# Designing a minibinder for a helix-turn-helix protein from Bacilli

The target is a helix-turn-helix domain containing protein from Bacilli.

Target sequence: MSVAVLADRLEIALTDLNFEWSLVQMRQVVDYWYDGKSIYDMAELLNRKPDEIILLIVDFARGRVLPPRPYGLNANKRISIKRTHLKGKKDNLRRFVQDSPVYIPFIEKNFVWNDSEIKRFREMWEANESIICISKQLNRDIDEVLFLVMDQASRDFIQPRMNGLLGKDATKHDLIRQRLPF

Starting binder: SIYFEFDDDLDEETVERNARVFLRRLKHNEKRGKLDFSKYEIRIVKRPKSASSSDFERLLSFLFGDDALDD

Here is the predicted structure of the unmutated complex.
């Protein structure tokens, strides 16, 4: 009896999401952010998936495009923020489309995962490990781990857990230090 | 092989657009030494749509935790 050795199978996270953003759409997201609109409301207004909007906002947070707002990504009370820099923020978005009519956040990140990495990820998620710990253990960028969380969640391969991305070993301050808006 | 798995209810135009974006990402990763394209064949695969809804509250529970949605 022989055991066949199979080559690693590579999968791509988040293939169902549209990562293309026009200047008009990005400016609308900035306006809605300043208005305090929920991600759900933005998704309906833009006819985009909530996942797509969250990822754009994560990208914008790393680029300092958006100021903080009350409750961050989890805002749902329509509490407006001061518009002092709004016009400048919207004007600066032109740089994202200078070479192309669309912007693609995270163009240089690696969305590819093999079966052994995904298996280890699911084990650590079930063990309530933070995405910071998972990132270190898998030697992957924390953004790439976020992509995998969202991918596996949308495909029902993992379940919600008590502290979300923080798990048992991280605090919200740790994610702020990683420049993540959660 | 590299598997581009898509929900089977997505139309062909959407699949093509998304695949094109991911191909650009793969080329970026190859240039940076993160992936050797020559070792892999790309396969586009349809999968059954997930029973999970695209419910925003469910997404929030993965990001912020189960109890973040309770008052």
């Amino acid at each position: 009896m022989s055991v066949a050795v199979l080559a690693d199978r590579l999968e791509i996270a988040l293939t169902d999401l549209n990562f293309e953003w026009s200047l008009v759409q990005m400016r609308q997201v900035v306006d809605y952010w300043y208005d305090g609109k929920s991600i759900y409301d933005m998704a309906e207004l833009l006819n985009r998936k909530p996942d797509e909007i969250i990822l754009l906002i994560v990208d914008f947070a790393r680029g300092r495009v958006l100021p903080p707002r009350p409750y961050g990504l989890n805002a749902n009370k329509r509490i407006s923020i001061k518009r002092t820099h709004l016009k400048g923020k919207k004007d600066n978005l032109r740089r994202f489309v200078q070479d192309s009519p669309v912007y693609i956040p995270f163009i240089e990140k690696n969305f590819v995962w093999n079966d052994s990495e995904i298996k280890r990820f699911r084990e650590m998620w079930e063990a309530n490990e933070s995405i910071i710990c998972i990132s270190k253990q898998l030697n992957r960028d924390i953004d790439e781990v976020l992509f995998l969380v969202m991918d596996q969640a949308s495909r029902d391969f993992i379940q919600p857990r008590m502290n979300g991305l923080l798990g048992k070993d991280a605090t919200k301050h740790d994610l702020i230090r990683q420049r993540l808006p959660f | 092989s590299i598997y581009f798995e898509f929900d089977d209810d997505l139309d062909e135009e959407t699949v093509e657009r998304n695949a094109r974006v991911f191909l650009r990402r793969l080329k970026h990763n190859e240039k940076r030494g993160k992936l050797d394209f020559s070792k892999y064949e790309i396969r586009i695969v349809k999968r059954p749509k997930s029973a999970s809804s695209s419910d925003f509250e469910r997404l929030l529970s993965f990001l912020f935790g189960d109890d973040a949605l309770d008052d």

All the structures and outcomes here come from computation, and none was measured in the lab.

## The first strand and the second helix

The first mutant, Y3N/F4E/L63K, was strongly disfavored by the calculation relative to the starting design. In the binder's first strand, Y3 had rested against target R9 and made a backbone hydrogen bond with target L10, while F4 covered target I12. In its second helix, L63 had nestled against target L165 and F182. The mutant could not be placed on the target with confidence, so its contacts are unknown. Putting charges on two greasy patches is a plausible cause, though no single change can be blamed. The starting design remained the running best.

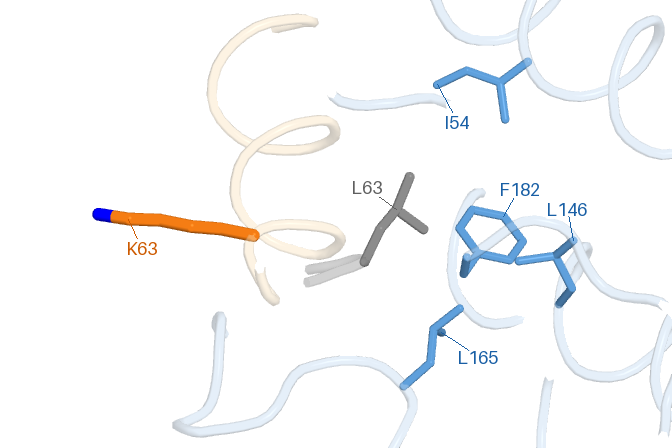
L63K laid onto the starting design's pose near target I54, L146, L165 and F182, with the old side chain in gray, the new one in orange and target residues in blue. Dashes in these pictures mark polar contacts in a single prediction; the text follows the consensus of the predictions, so the two can differ.

## The first helix

R25F, in the binder's first helix, was predicted to boost binding. The arginine had lain against target F19, I107 and F111 and hydrogen-bonded to the backbone of P105 and F106. Phenylalanine gave up those bonds, kept the nonpolar contacts and added packing against target I104 and F106. This patch is rich in aromatic and aliphatic side chains, so a ring probably suits it better than a flexible, charged chain. The mutant became the running best.

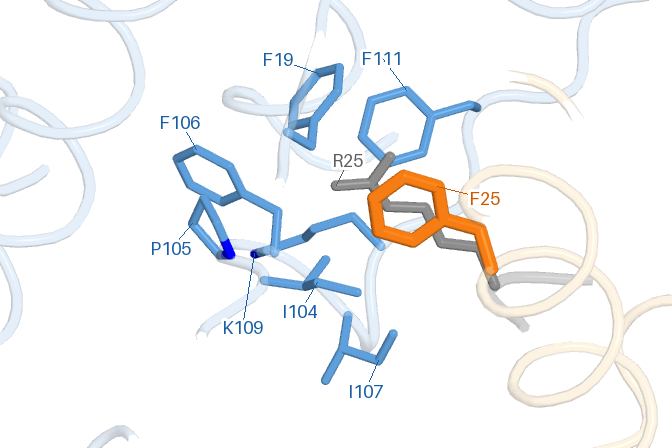
R25F among target F19, I104, P105, F106, I107 and F111.

E12D was computed to be neutral. Binder position 12, near the start of the same helix, made no lasting contact with the target as either glutamate or aspartate. Shortening the side chain while keeping its charge presumably left the interface undisturbed, and the change was not kept.

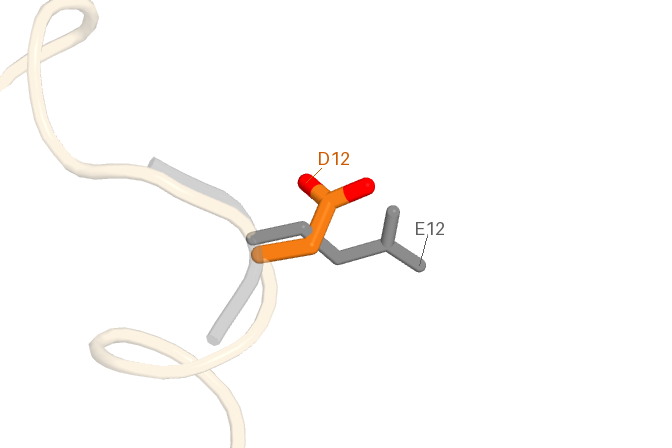
E12D, with no target residue near enough to be drawn.

## Around target Y40 and I12

The calculation favored D7S/F56I/E57D. In the binder's first strand, D7 had sat close to target D16, an acid beside an acid. Serine kept the backbone hydrogen bond to D16 without the like charge. In the second helix, F56 had touched target I39, Y40 and P50, and the smaller isoleucine retained the latter two. Binder E57 had lacked a steady partner, whereas D57 lay against target Y40 and hydrogen-bonded to it, and binder L60 also gained contact with that tyrosine. Relief of repulsion and a closer fit around target Y40 could both have helped, but their shares cannot be separated. All three changes entered the running best.

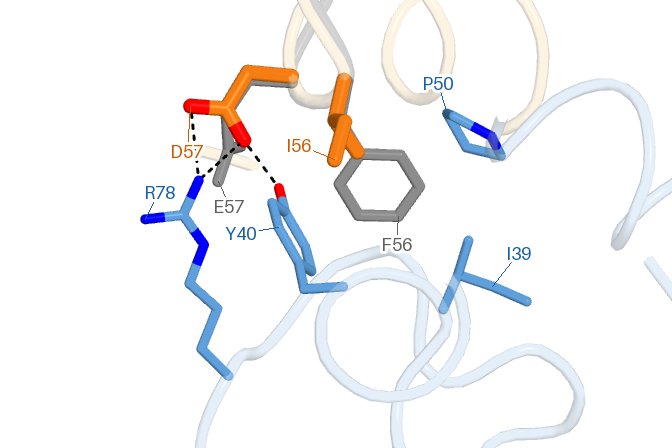
F56I and E57D beside target I39, Y40, P50 and R78.

F4D was predicted to be severely damaging. The binder's phenylalanine had covered target I12, while aspartate only grazed I12 and T15. Binder S1 also lost a backbone hydrogen bond to target D8, and a new contact between binder S53 and target S154 evidently did not compensate. Because this change came alone, it is good evidence that position 4 matters. A short, charged group probably cannot shield the isoleucine and is costly to pull out of water, which may also have counted against F4E earlier. The running best kept its phenylalanine.

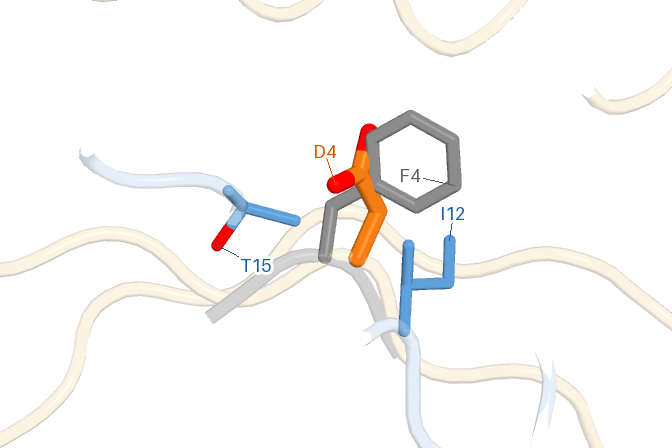
F4D next to target I12 and T15.

F4M/E5S/F62V was predicted to stabilize the complex. Methionine kept binder position 4 nonpolar and reached target T15 as well as I12. Next door, E5 had formed salt bridges with target R9 and R155 but also sat near the like-charged E11. Serine shed these charge interactions and retained the backbone hydrogen bond to T15. In the second helix, V62 still touched target W125, A153 and P160, without the phenylalanine's reach to I158 and Q159.

Elsewhere, binder F25 lost contact with target F106, but binder Y3 gained a backbone hydrogen bond with target I12, and binder R58 gained a bond to the backbone of target A153. The strand and helix may therefore have seated better, although no one change can take the credit. This mutant became the running best.

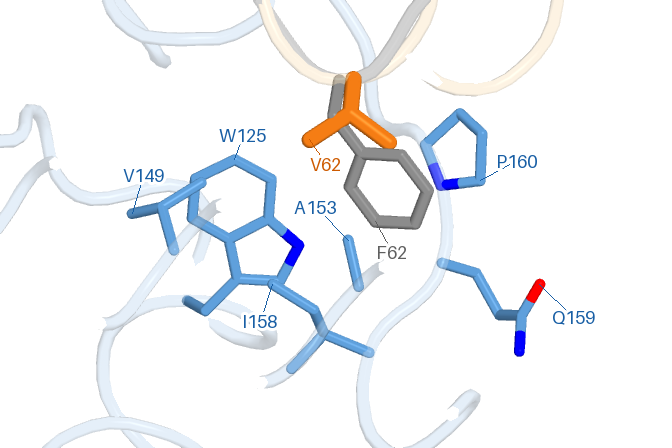
F62V facing target W125, V149, A153, I158, Q159 and P160.

## The second helix and nearby loops

R17E/A51I/L59I was computed to be unfavorable. Binder R17, in the first helix, had leaned on target N18, and glutamate found no steady partner. Loop position 51 only brushed target D156 before and after. In the second helix, L59 had fitted against target P50, D51 and I54, whereas isoleucine kept only I54 and picked up M150. Branching closer to the backbone may suit this site less well, but the loss at position 17 could equally be responsible. None of the changes was kept.

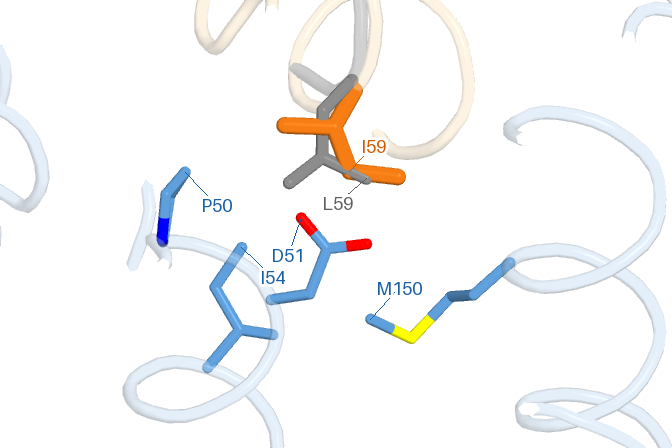
L59I near target P50, D51, I54 and M150.

L60F was predicted to be tolerated, with no clear gain. The binder's leucine had touched only target Y40, and the larger ring also reached I39, I54 and N74. Meanwhile, binder L63 lost its own contact with I54. The ring may partly have taken over a neighbor's job, a reminder that a wider footprint need not improve a design. The running best retained L60.

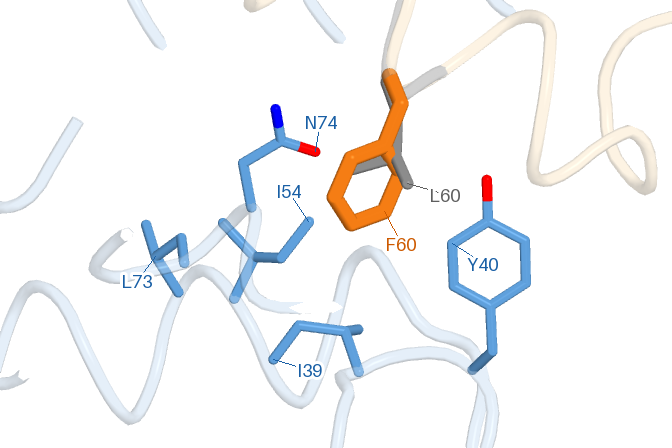
L60F among target I39, Y40, I54, L73 and N74.

H28E/S50G/S53A also left predicted binding about where it was. Glutamate at binder position 28 rested on target I107 as histidine had. In the loop before the second helix, glycine lost the hydrogen bonds that S50 had made to target D156 and the backbone of S154, while position 53 stayed at the fringe of S154. Binder A51 and S52 gained hydrogen bonds to target D156 and A153, respectively, and binder L59 reached target M150. The loop seems able to trade one set of bonds for another. These changes were not carried forward.

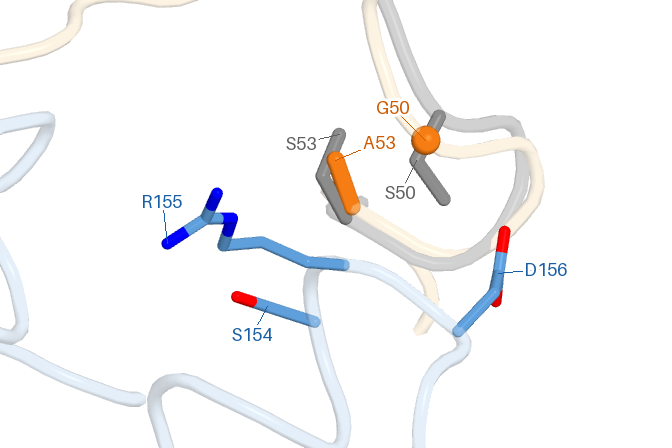
S50G and S53A alongside target S154, R155 and D156.

The calculation disfavored L26E/L35Q/F64W. Binder L26, in the first helix, had helped cover target I12, and glutamate lost that contact. In the following loop, L35 had only skimmed target L10, and glutamine had no steady partner. Tryptophan at binder position 64 kept the phenylalanine's contacts with target L73, N74 and F182 and added a hydrogen bond to the F182 backbone. Binder F37 gained contacts with target L10 and V112, while binder D66 stopped packing against target R161. Uncovering I12 is a plausible cause, though the bulkier tryptophan cannot be cleared. The running best stood.

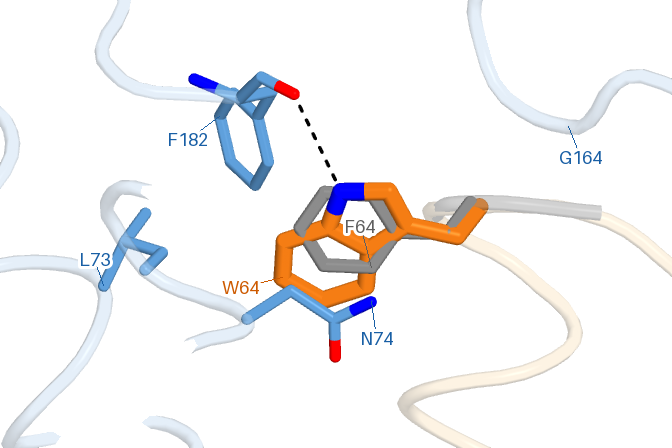
F64W beside target L73, N74, G164 and F182.

## Across the strand and both helices

I2F/R17Q/R58Y was predicted to diminish binding sharply. Binder I2 had lain against target L10 and I12, and phenylalanine exchanged I12 for V112. Glutamine at binder position 17 swapped the contact with target N18 for a hydrogen bond to E20. In the second helix, R58 had formed a salt bridge with target D156 and hydrogen bonds to Q159 and the backbone of A153 and I158. Tyrosine kept the bonds to I158 and Q159, but lost the salt bridge and the bond to A153. Binder M4 and L63 also lost touch with target T15 and I54, respectively. The missing charge pair and thinner cover over I12 are both reasonable suspects, and the mutant was set aside.

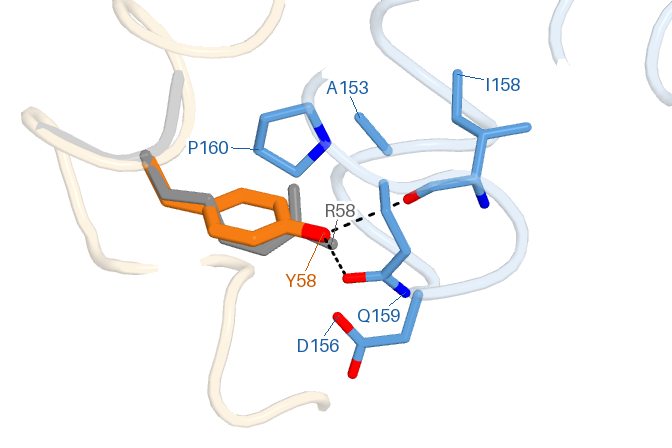
R58Y near target A153, D156, I158, Q159 and P160.

M4L/S5Y/F22V was predicted to destabilize the complex. Leucine at binder position 4 made the same contacts as methionine, and Y5 kept its backbone bond while adding a hydrogen bond to target R9 and contact with E11. The conspicuous loss was in the first helix. Binder F22 had spanned target I12, L14, T15, F19 and F111, but valine reached only I12, and binder L26 lost its hold on I12 too. Valine was probably too small for this hollow, although it was not tested alone. The running best was unchanged.

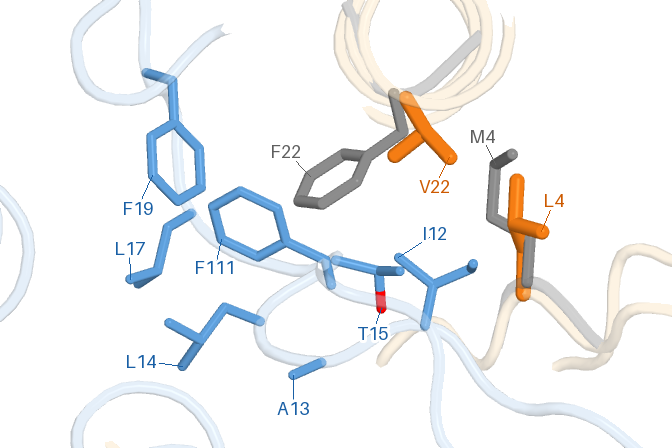
F22V and M4L against target I12, L14, T15, F19 and F111.

S1N/N29F/L59N was computed to be unfavorable as well. Binder position 1 kept its backbone hydrogen bond with target L10. At position 29, phenylalanine still touched target N110 but lost the asparagine's hydrogen bond to the K109 backbone. Binder N59 abandoned target P50, D51 and I54 and only grazed A153 and S154. Binder S53 and D66 gained backbone bonds, while S61 and D66 lost packing against target P160 and R161. Both replacements of L59 had lost P50 and D51, which suggests that leucine's shape matters, though each came with other changes. This mutant was dropped.

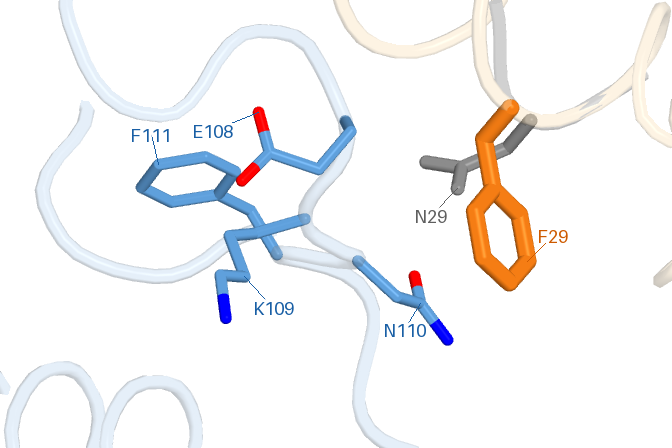
N29F next to target E108, K109, N110 and F111.

Y3F/F25Y/I56V made no clear difference to predicted binding. Binder F3 preserved the contact with target R9 and the backbone bonds to L10 and I12, and V56 still met target Y40 and P50. Tyrosine at binder position 25 kept the ring's contacts, reached target F106 and hydrogen-bonded to the backbone of P105. Arginine had made that bond too, so the ring seems to matter more here than the hydrogen bond. The running best stayed as it was.

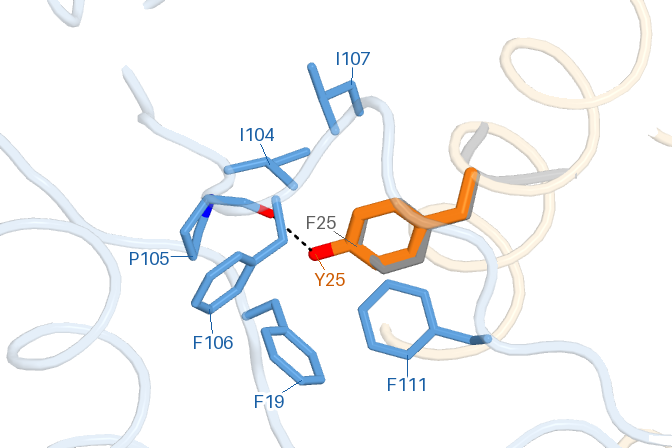
F25Y among target F19, I104, P105, F106, I107 and F111.

V21R/L60W/F64N was heavily disfavored by the calculation. Binder V21 had touched target E20 and I104. Arginine kept both and added a salt bridge to E20, a hydrogen bond to the L17 backbone and contact with F19. However, binder F25 lost F19, and binder M4 and R17 lost target T15 and N18. In the second helix, W60 left target Y40 for I39, L73 and N74, hydrogen-bonding to the last. Binder N64 gave up the phenylalanine's packing against target L73, N74 and F182. The new polar bonds probably could not repay the lost nonpolar contacts, and none of these changes was kept.

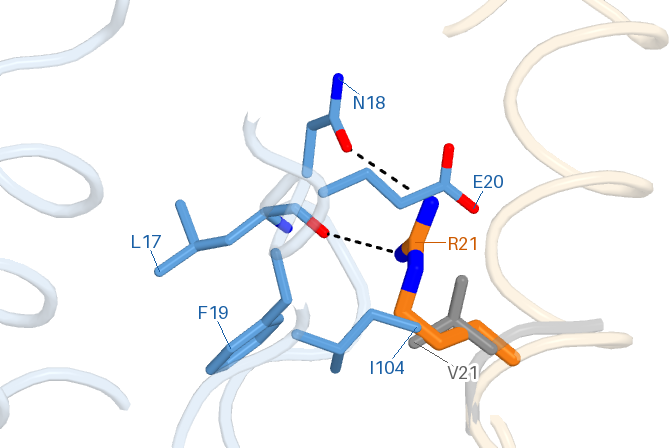
V21R beside target L17, N18, F19, E20 and I104.

## The whole interface

The best design overall was the one reached with F4M/E5S/F62V, carrying F4M/E5S/D7S/R25F/F56I/E57D/F62V relative to the start. It was predicted to bind far better than the starting design, with a confidently modelled interface.

Final binder: SIYMSFSDDLDEETVERNARVFLRFLKHNEKRGKLDFSKYEIRIVKRPKSASSSDIDRLLSVLFGDDALDD

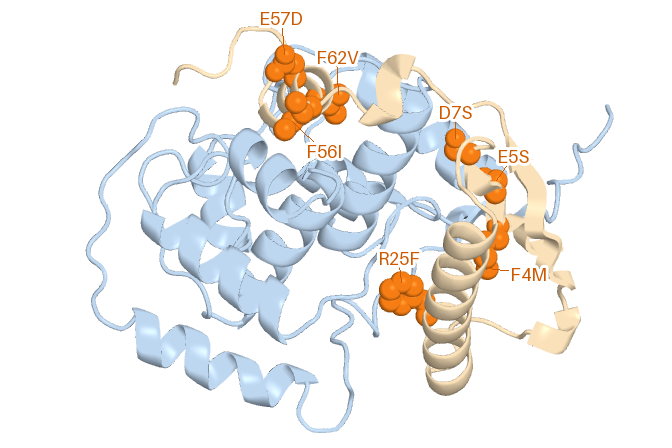
The final complex, with the target in pale blue, the binder in pale orange and the side chains that differ from the start as orange spheres.

## What this target wants

The predictions favor a binder whose first strand makes backbone hydrogen bonds along target L10 to D16, with nonpolar side chains around target I12. Binder position 4 has the clearest need, since phenylalanine and methionine both served there and aspartate was very costly. Binder I2 and L26 add to that cover. Serines at positions 5 and 7 avoid placing acids beside target E11 and D16, though their benefit was seen only alongside other changes.

In the first helix, the predictions favor an aromatic ring at position 25, where phenylalanine and tyrosine appeared comparable, against target F19, I104, I107 and F111. Less directly, they support keeping the large ring of binder F22.

In the second helix, the evidence comes mostly from combined changes. It points to binder R58 opposite target D156, L59 against target P50 and I54, D57 beside target Y40, and nonpolar L63 and F64 near target F182. Modest aliphatic side chains suffice at positions 56 and 62, and a ring at 60 brings no predicted gain.

Above all, the predictions argue against putting charged or small polar residues on the nonpolar patches, shrinking F22, or giving up good packing for an extra hydrogen bond or salt bridge.